Tuning a minibinder against Fmp46p

An arginine stands on a helix of Fmp46p from Zygosaccharomyces, offering a positive charge and a long, greasy stem beside leucine-bearing strands and loops. An 89-residue helical minibinder is modelled against this site. All structures and outcomes here are computed, and none has been confirmed by experiment.

Target sequence: MSLFRSLQHQPRVITLFTHSLQQNSSQRILESLRANTSGEFKLELVSKFPTLDQLRYMQSVNPTILLAQVPNVKSLLAKPSHDSIFHSELEKCVKGGQWNPSSSMWVDWEKQRMGNERYE

Starting binder: NSPYSIEEQVEMTAESIDYIFSLERKGKDPNEIIPVVKEALKKAQAALKEAENLGSSDAPQLELEIQYLKILLKEQRAKAARKAASGLQ

Predicted starting complex, target first:
Amino acid sequence: MSLFRSLQHQPRVITLFTHSLQQNSSQRILESLRANTSGEFKLELVSKFPTLDQLRYMQSVNPTILLAQVPNVKSLLAKPSHDSIFHSELEKCVKGGQWNPSSSMWVDWEKQRMGNERYE
Amino acid sequence: NSPYSIEEQVEMTAESIDYIFSLERKGKDPNEIIPVVKEALKKAQAALKEAENLGSSDAPQLELEIQYLKILLKEQRAKAARKAASGLQ
């Protein structure tokens, strides 16, 4: 959905996967993304758990960051793409232990970068 | 009720956020940005109320967008106040 559409309609998309912007860690990430001057991009906010295709991509980019944000990522990568987790709200994933509530995760799809700290 | 579906209203809110972001990157005067943020926030809050009444699964995405718009509004108001205090009008 979002990645394919974003590449067709915008030069670059950075996606912020977050269950809430009320915590300081998420706000620090958001502030750094808004202050970024490295080029034009569209900021996409997403309240839903990544799709299986997105998880596979993230695993190839930075498995350490992904594991920190998604503690059970190994078992999730083995699931079918239609598993309900890939349609789940991040708030529910926090309650189920599938999403680390102490941070959020940004992905710069075009530059093949991701993180759970300030964008740089 | 809006003539647009909740999903469409989520997308329209995201487009407004993208537009506001583009205004910030262009260095627009915060006093010009504030009304744009306020209108987007008003529409998003109405959409959330509708989504909650309908039991829409898109309500959490709207809540996230509203949280962002409130942050933007607070920050633009702070920038406007600093500009007024510094005499850079």

Changes are always to the binder, and the partners they touch belong to the target. Each candidate is compared with the working design, the best so far.

Problem. The binder's Glu24 forms a salt bridge with the target's Arg34, Gln67 hydrogen-bonds to the Leu21 backbone, and Tyr68 rests on Leu21, Leu30, Arg34, Leu43 and Leu45. How does Glu24Asp/Gln67His/Tyr68Phe stack up against the working design on predicted binding?

Solution. Far behind it, with no dependable placement on the target. A shorter acid, a stiffer polar group and a missing hydroxyl could each matter, but their effects cannot be separated.

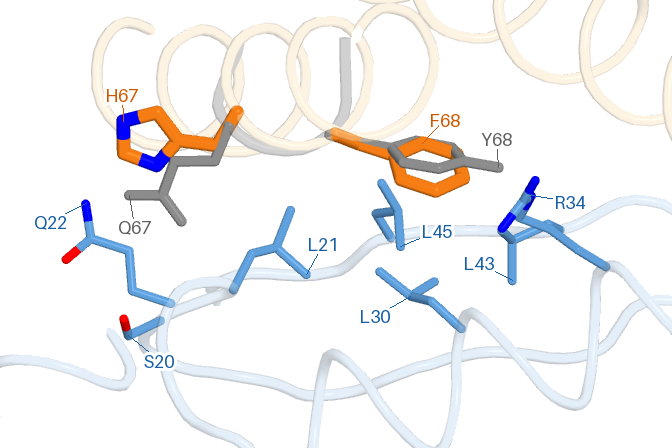
Tyr68Phe and Gln67His near Leu21, Gln22, Leu30 and Arg34, with old side chains gray, new ones orange and target residues blue. In every panel, a dashed line is a polar contact in that particular model; the text follows the consensus of the predictions, so the two can differ.

Problem. Gln61 hydrogen-bonds to Ser47 and the Leu45 backbone, Leu64 nestles among Thr18, Ser20, Leu21, Leu45, Val46 and Ser47, and Gln76 has no lasting partner. Is Gln61Glu/Leu64Asp/Gln76Tyr likely to harm binding?

Solution. Yes, severe harm is predicted, and the docking becomes uncertain. Glutamate lacks glutamine's hydrogen-bond donor, and aspartate brings charge to a greasy spot; either could be responsible.

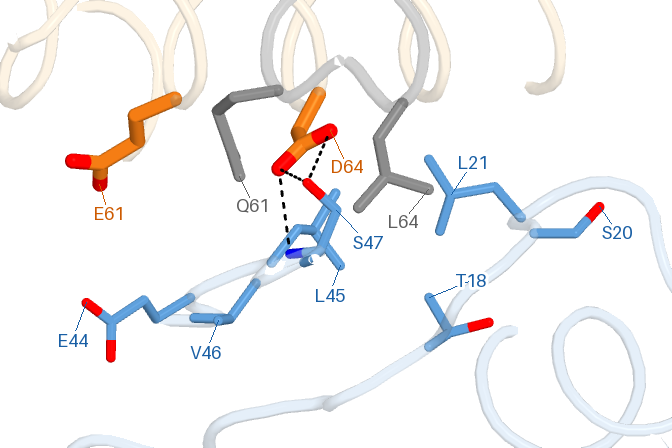
Leu64Asp and Gln61Glu beside Thr18, Leu21, Leu45, Val46 and Ser47.

Problem. Say we engineer only Leu64Asp, replacing the leucine that lies against Leu21, Leu45 and Val46. Is a gain, a loss or no real change in binding predicted?

Solution. A large loss, again without a reliable complex. This change suffices by itself, probably because it removes nonpolar contact and pushes a carboxylate away from water.

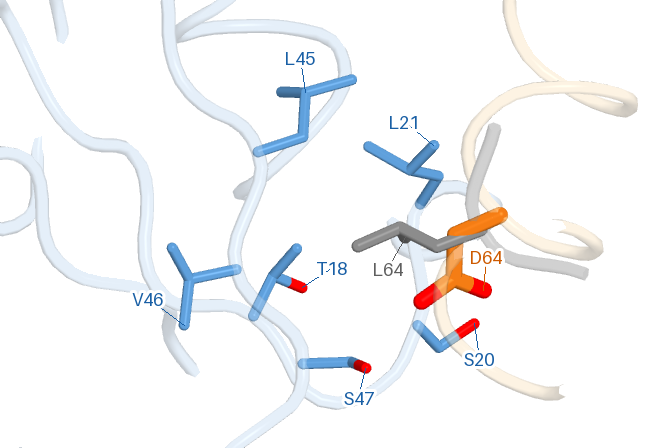
Leu64Asp amid Thr18, Ser20, Leu21, Leu45, Val46 and Ser47.

Problem. Phe21 leans on Arg34 and Phe41, while Leu64 and Tyr68 share the target's Leu21 and Leu45. Is Phe21Leu/Leu64Ala/Tyr68Gln expected to keep, gain or lose binding?

Solution. It is expected to lose heavily, and no convincing arrangement emerges. Shrinking Leu64 and removing the Tyr68 ring plausibly uncovers the leucine patch, though no change is isolated.

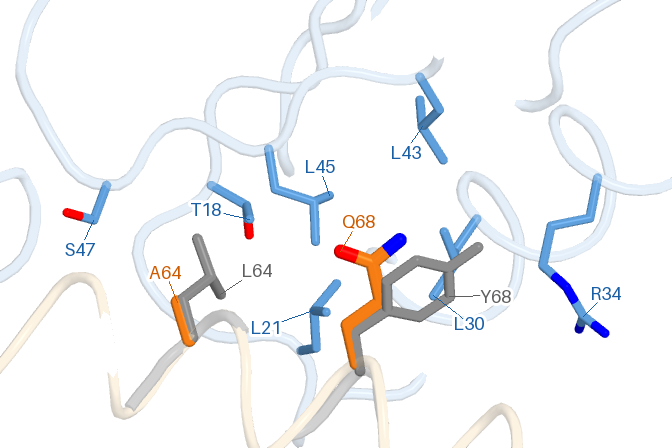
Leu64Ala and Tyr68Gln laid onto the earlier design's pose, near Leu21, Leu30, Leu43 and Leu45.

Problem. Glu11, on the first helix, has no steady target contact. Is it true that Glu11Asp would leave predicted binding unaffected?

Solution. Yes, essentially. Asp11 finds no regular partner either, and keeping the charge away from the interface presumably disturbs little. The working design stays.

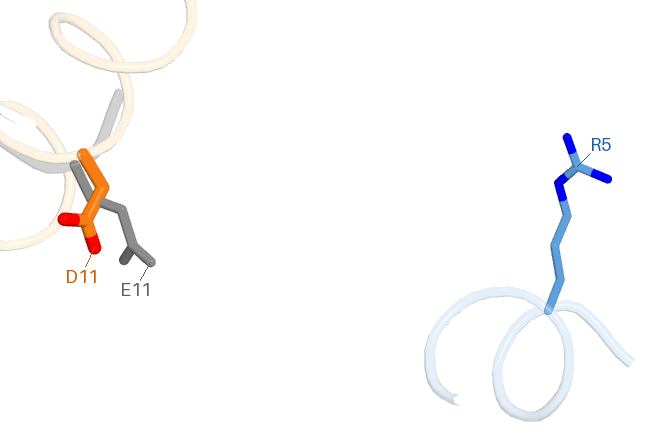
Glu11Asp with the target's Arg5.

Problem. Glu11 has no partner, Gln61 bonds to Leu45 and Ser47, and Ile71 touches Gln27. Where does Glu11Tyr/Gln61Asn/Ile71Val land relative to the working design in the prediction?

Solution. Far below it, with its position on the target unresolved. Asparagine keeps the amide but may be too short for Gln61's hydrogen bonds; the other changes may also contribute.

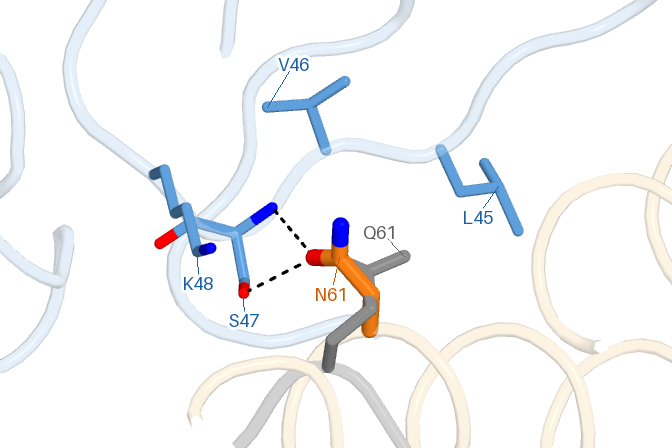
Gln61Asn beside Leu45, Val46, Ser47 and Lys48.

Problem. Phe21 and Leu72 both lie against Arg34, and Gln67 meets Gln22 and the Leu21 backbone. How does Phe21Leu/Gln67Arg/Leu72Ile stack up on predicted binding?

Solution. Far behind, with no trustworthy docking. Arginine may fit poorly where a neutral amide met the loop, but Arg34's surroundings change too, so the cause stays open.

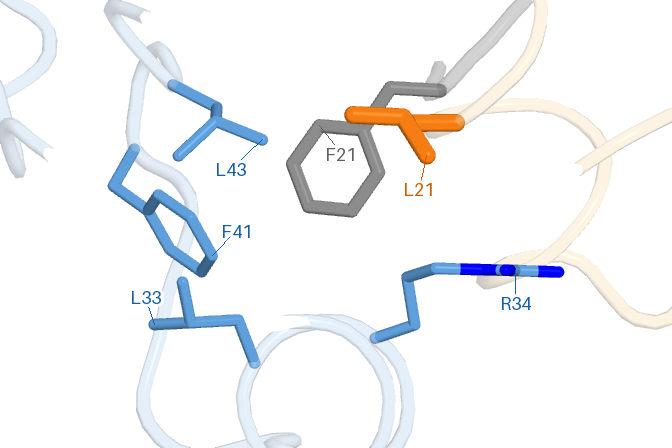
Phe21Leu near Leu33, Arg34, Phe41 and Leu43.

Problem. Arg25 hydrogen-bonds to the backbone of Asn36 and Gly39, Ile71 touches Gln27, and Glu75 pairs with Arg34. Is Arg25His/Ile71Arg/Glu75Ile likely to harm binding?

Solution. Yes, a clear decline is predicted, and the binding mode is unsettled. Removing an acid and adding a base on the helix facing Arg34 may make that arginine less welcome.

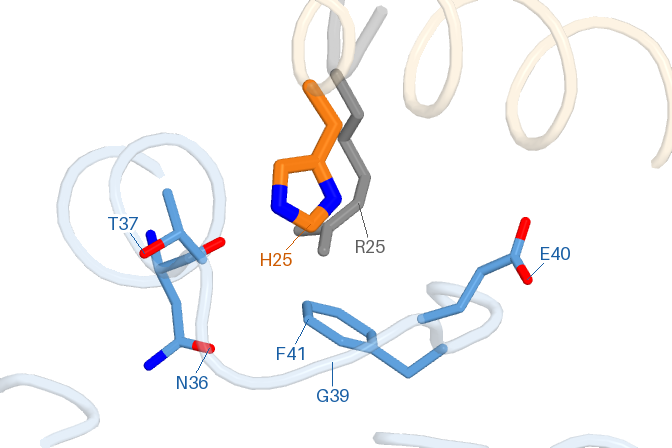
Arg25His beside Asn36, Thr37, Gly39 and Glu40.

Problem. Say we engineer Phe21Val/Gln67Asn/Leu72Phe, altering the pair against Arg34 and the glutamine bonded to Leu21. Gain, loss or no real change in predicted binding?

Solution. A large loss, with no firm placement. Asn67 might fall short of the backbone and Phe72 might crowd Arg34, though neither is tested alone.

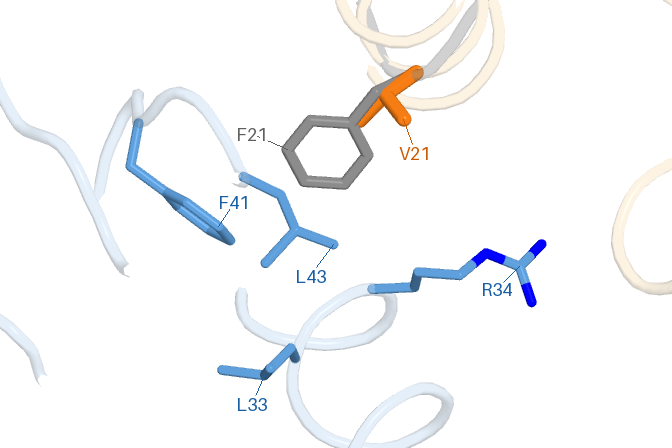
Phe21Val laid onto the earlier design's pose, near Leu33, Arg34, Phe41 and Leu43.

Problem. Asp18 rests against Lys42, while Ala14 and Gln45 have no consistent partners. Is Ala14Val/Asp18Leu/Gln45Glu expected to keep, gain or lose binding?

Solution. It is expected to lose a great deal, and the complex is poorly defined. Removing a negative charge beside lysine is a reasonable suspect, although the other changes could disturb the binder itself.

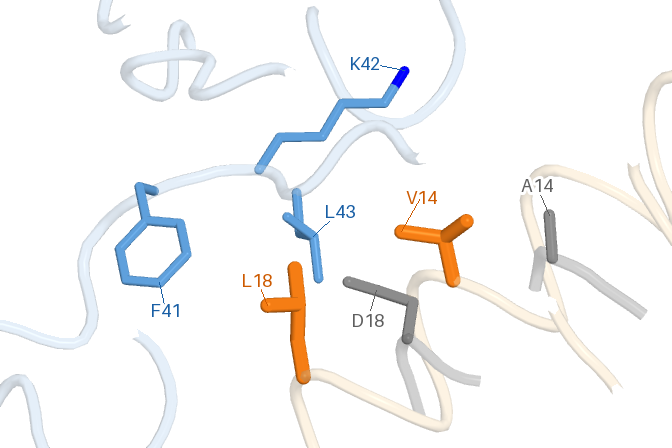
Asp18Leu and Ala14Val near Phe41, Lys42 and Leu43.

Problem. Gln67 touches Gln22 and hydrogen-bonds to the Leu21 backbone. Is it true that Gln67Met would leave predicted binding unaffected?

Solution. No, predicted binding plainly drops, and the docking is in doubt. Methionine has similar length but no amide, which suggests that the hydrogen bond matters.

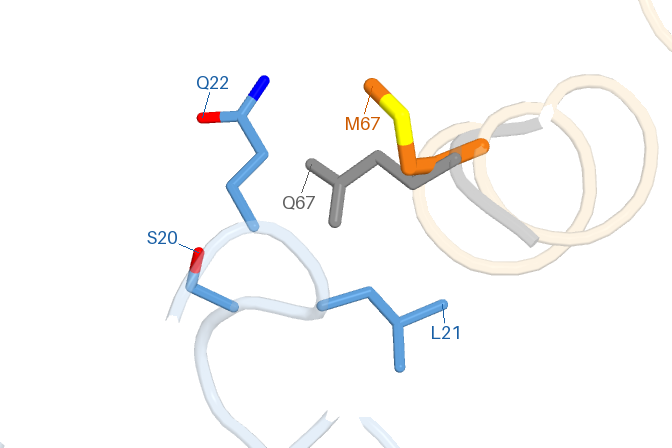
Gln67Met beside Ser20, Leu21 and Gln22.

Problem. Pro60 touches Glu89, Leu64 occupies the patch around Leu21 and Leu45, and Ile71 meets Gln27. Where does Pro60Ala/Leu64Phe/Ile71Val land in the prediction?

Solution. Below the working design. Ala60 keeps Glu89, Phe64 keeps the leucine's partners except Ser20, and Val71 only grazes Gln22. The first helix gains contacts with Leu43 and Arg34, but Tyr68 leaves both, and Gln61 loses its bond to the Ser47 backbone. The bulkier ring may stay in the patch at the price of displacing its neighbours.

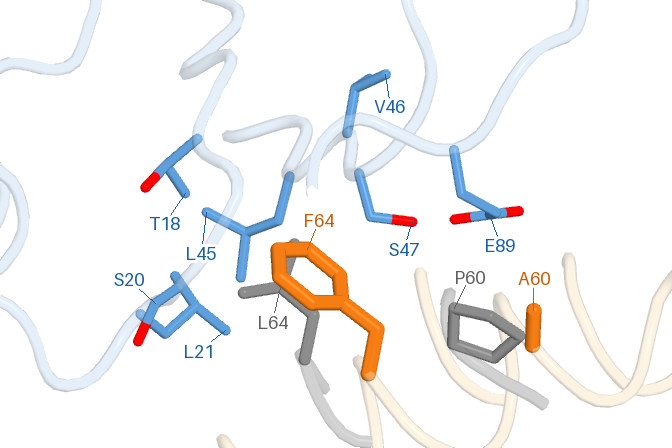
Leu64Phe and Pro60Ala near Leu21, Leu45, Val46, Ser47 and Glu89.

Problem. Arg25 bonds to the Asn36 and Gly39 backbone, Asp58 has no steady partner, and Gln61 bonds to Leu45 and Ser47. How does Arg25Lys/Asp58Arg/Gln61Asn stack up on predicted binding?

Solution. Behind the working design. Lys25 bonds to the Thr37 backbone instead, Arg58 stays free, and Asn61 merely brushes Leu45, Val46 and Ser47. Leu64 loses Leu21 and Leu45, and Phe21 loses Phe41. This fits the idea that glutamine's reach helps seat the third helix, without proving it.

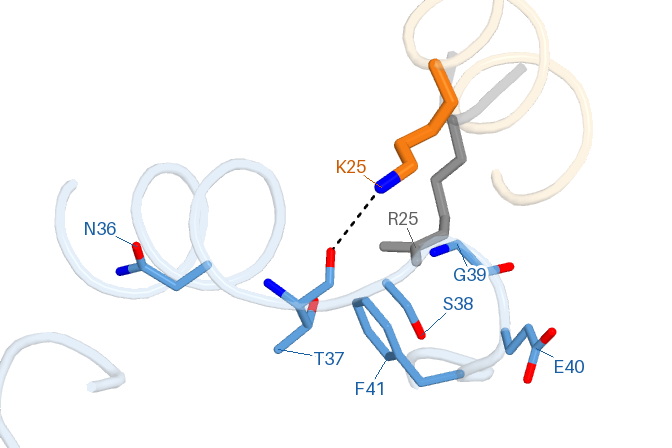
Arg25Lys beside Asn36, Thr37, Gly39 and Glu40.

Problem. Phe21 sets its ring against Arg34 and Phe41. Is Phe21Asn likely to harm binding?

Solution. No, a large benefit is predicted, and this candidate becomes the working design. Asn21 makes only glancing contact with Arg34, while Ile71 moves from Gln27 to Leu30. A small polar residue may let the helices settle better, but the contacts hardly explain so large a gain. The earlier leucine and valine came with other changes, so their own effects remain unknown.

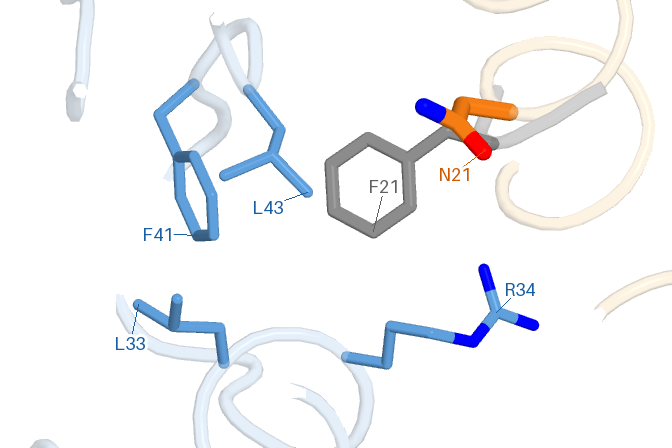
Phe21Asn near Leu33, Arg34, Phe41 and Leu43.

Problem. With Asn21 in place, Arg25 now lies against Glu40. Say we engineer Arg25Trp: gain, loss or no real change in predicted binding?

Solution. No real change. Trp25 covers Gly39 and Glu40, so a broad ring seems to serve about as well as a positive charge here. The working design keeps its arginine.

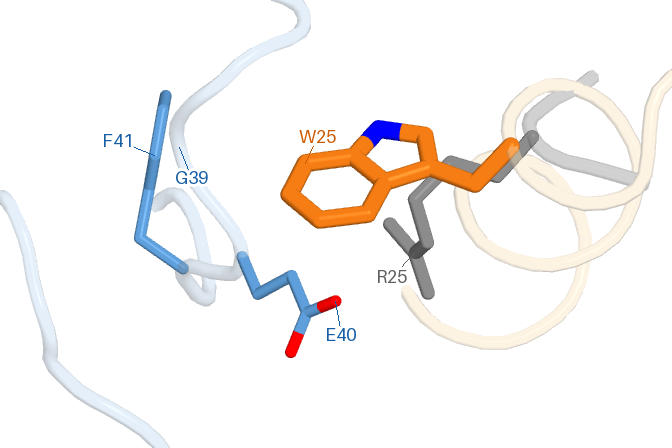
Arg25Trp beside Gly39, Glu40 and Phe41.

Problem. Arg25 rests on Glu40, while Ala14 and Leu54 make no lasting target contact. Is Ala14Ser/Arg25Trp/Leu54Glu expected to keep, gain or lose binding?

Solution. It is expected to gain, and all three changes are carried forward. Trp25 now lies on Thr37, while Ser14 and Glu54 remain without partners. Since tryptophan alone was neutral, the gain seems to need at least one of the others, perhaps through the binder's fold or surface polarity. The contacts do not show how.

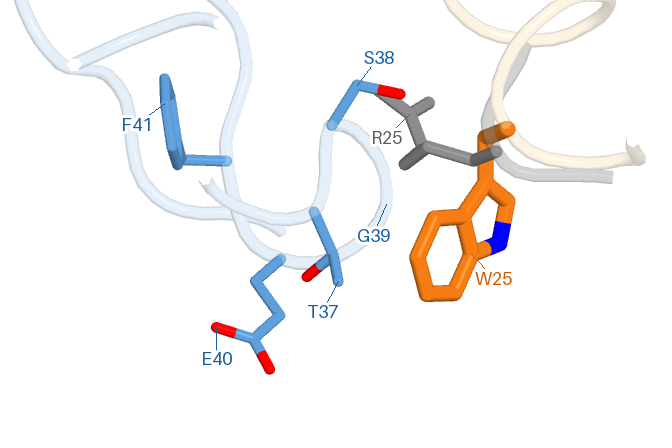
Arg25Trp near Thr37, Ser38, Gly39 and Glu40.

This candidate, carrying Ala14Ser/Phe21Asn/Arg25Trp/Leu54Glu, is the best overall. It has a confidently modelled interface and is predicted to bind far better than the start.

Final binder: NSPYSIEEQVEMTSESIDYINSLEWKGKDPNEIIPVVKEALKKAQAALKEAENEGSSDAPQLELEIQYLKILLKEQRAKAARKAASGLQ

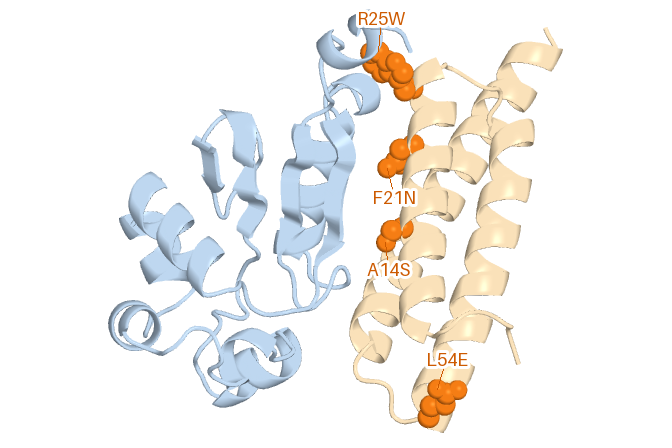
The final complex, with the target pale blue, the binder pale orange and side chains that differ from the start as orange spheres.

The predictions favor an interface carried by the binder's third helix. Position 64 needs a nonpolar side chain of about leucine's size against the target's Leu21, Leu45 and Val46. Glutamines flank it, Gln61 bonding to Ser47 and the Leu45 backbone, and Gln67 to the Leu21 backbone. Tyr68 covers the leucine patch and, in the final model, hydrogen-bonds to Arg34, which also forms salt bridges with Glu24 and Glu75. Asp18 stays beside Lys42. Of these, only positions 64 and 67 were changed alone, so the case for the rest is less direct.

On the first helix, the predictions strongly prefer small, polar asparagine to phenylalanine at position 21, and accept arginine or tryptophan at 25, with tryptophan coming out ahead when joined by Ser14 and Glu54. They disfavor a negative charge at 64, the loss of the amide at 67 and, more tentatively, shortening Gln61 or removing the acids near Arg34 and Lys42.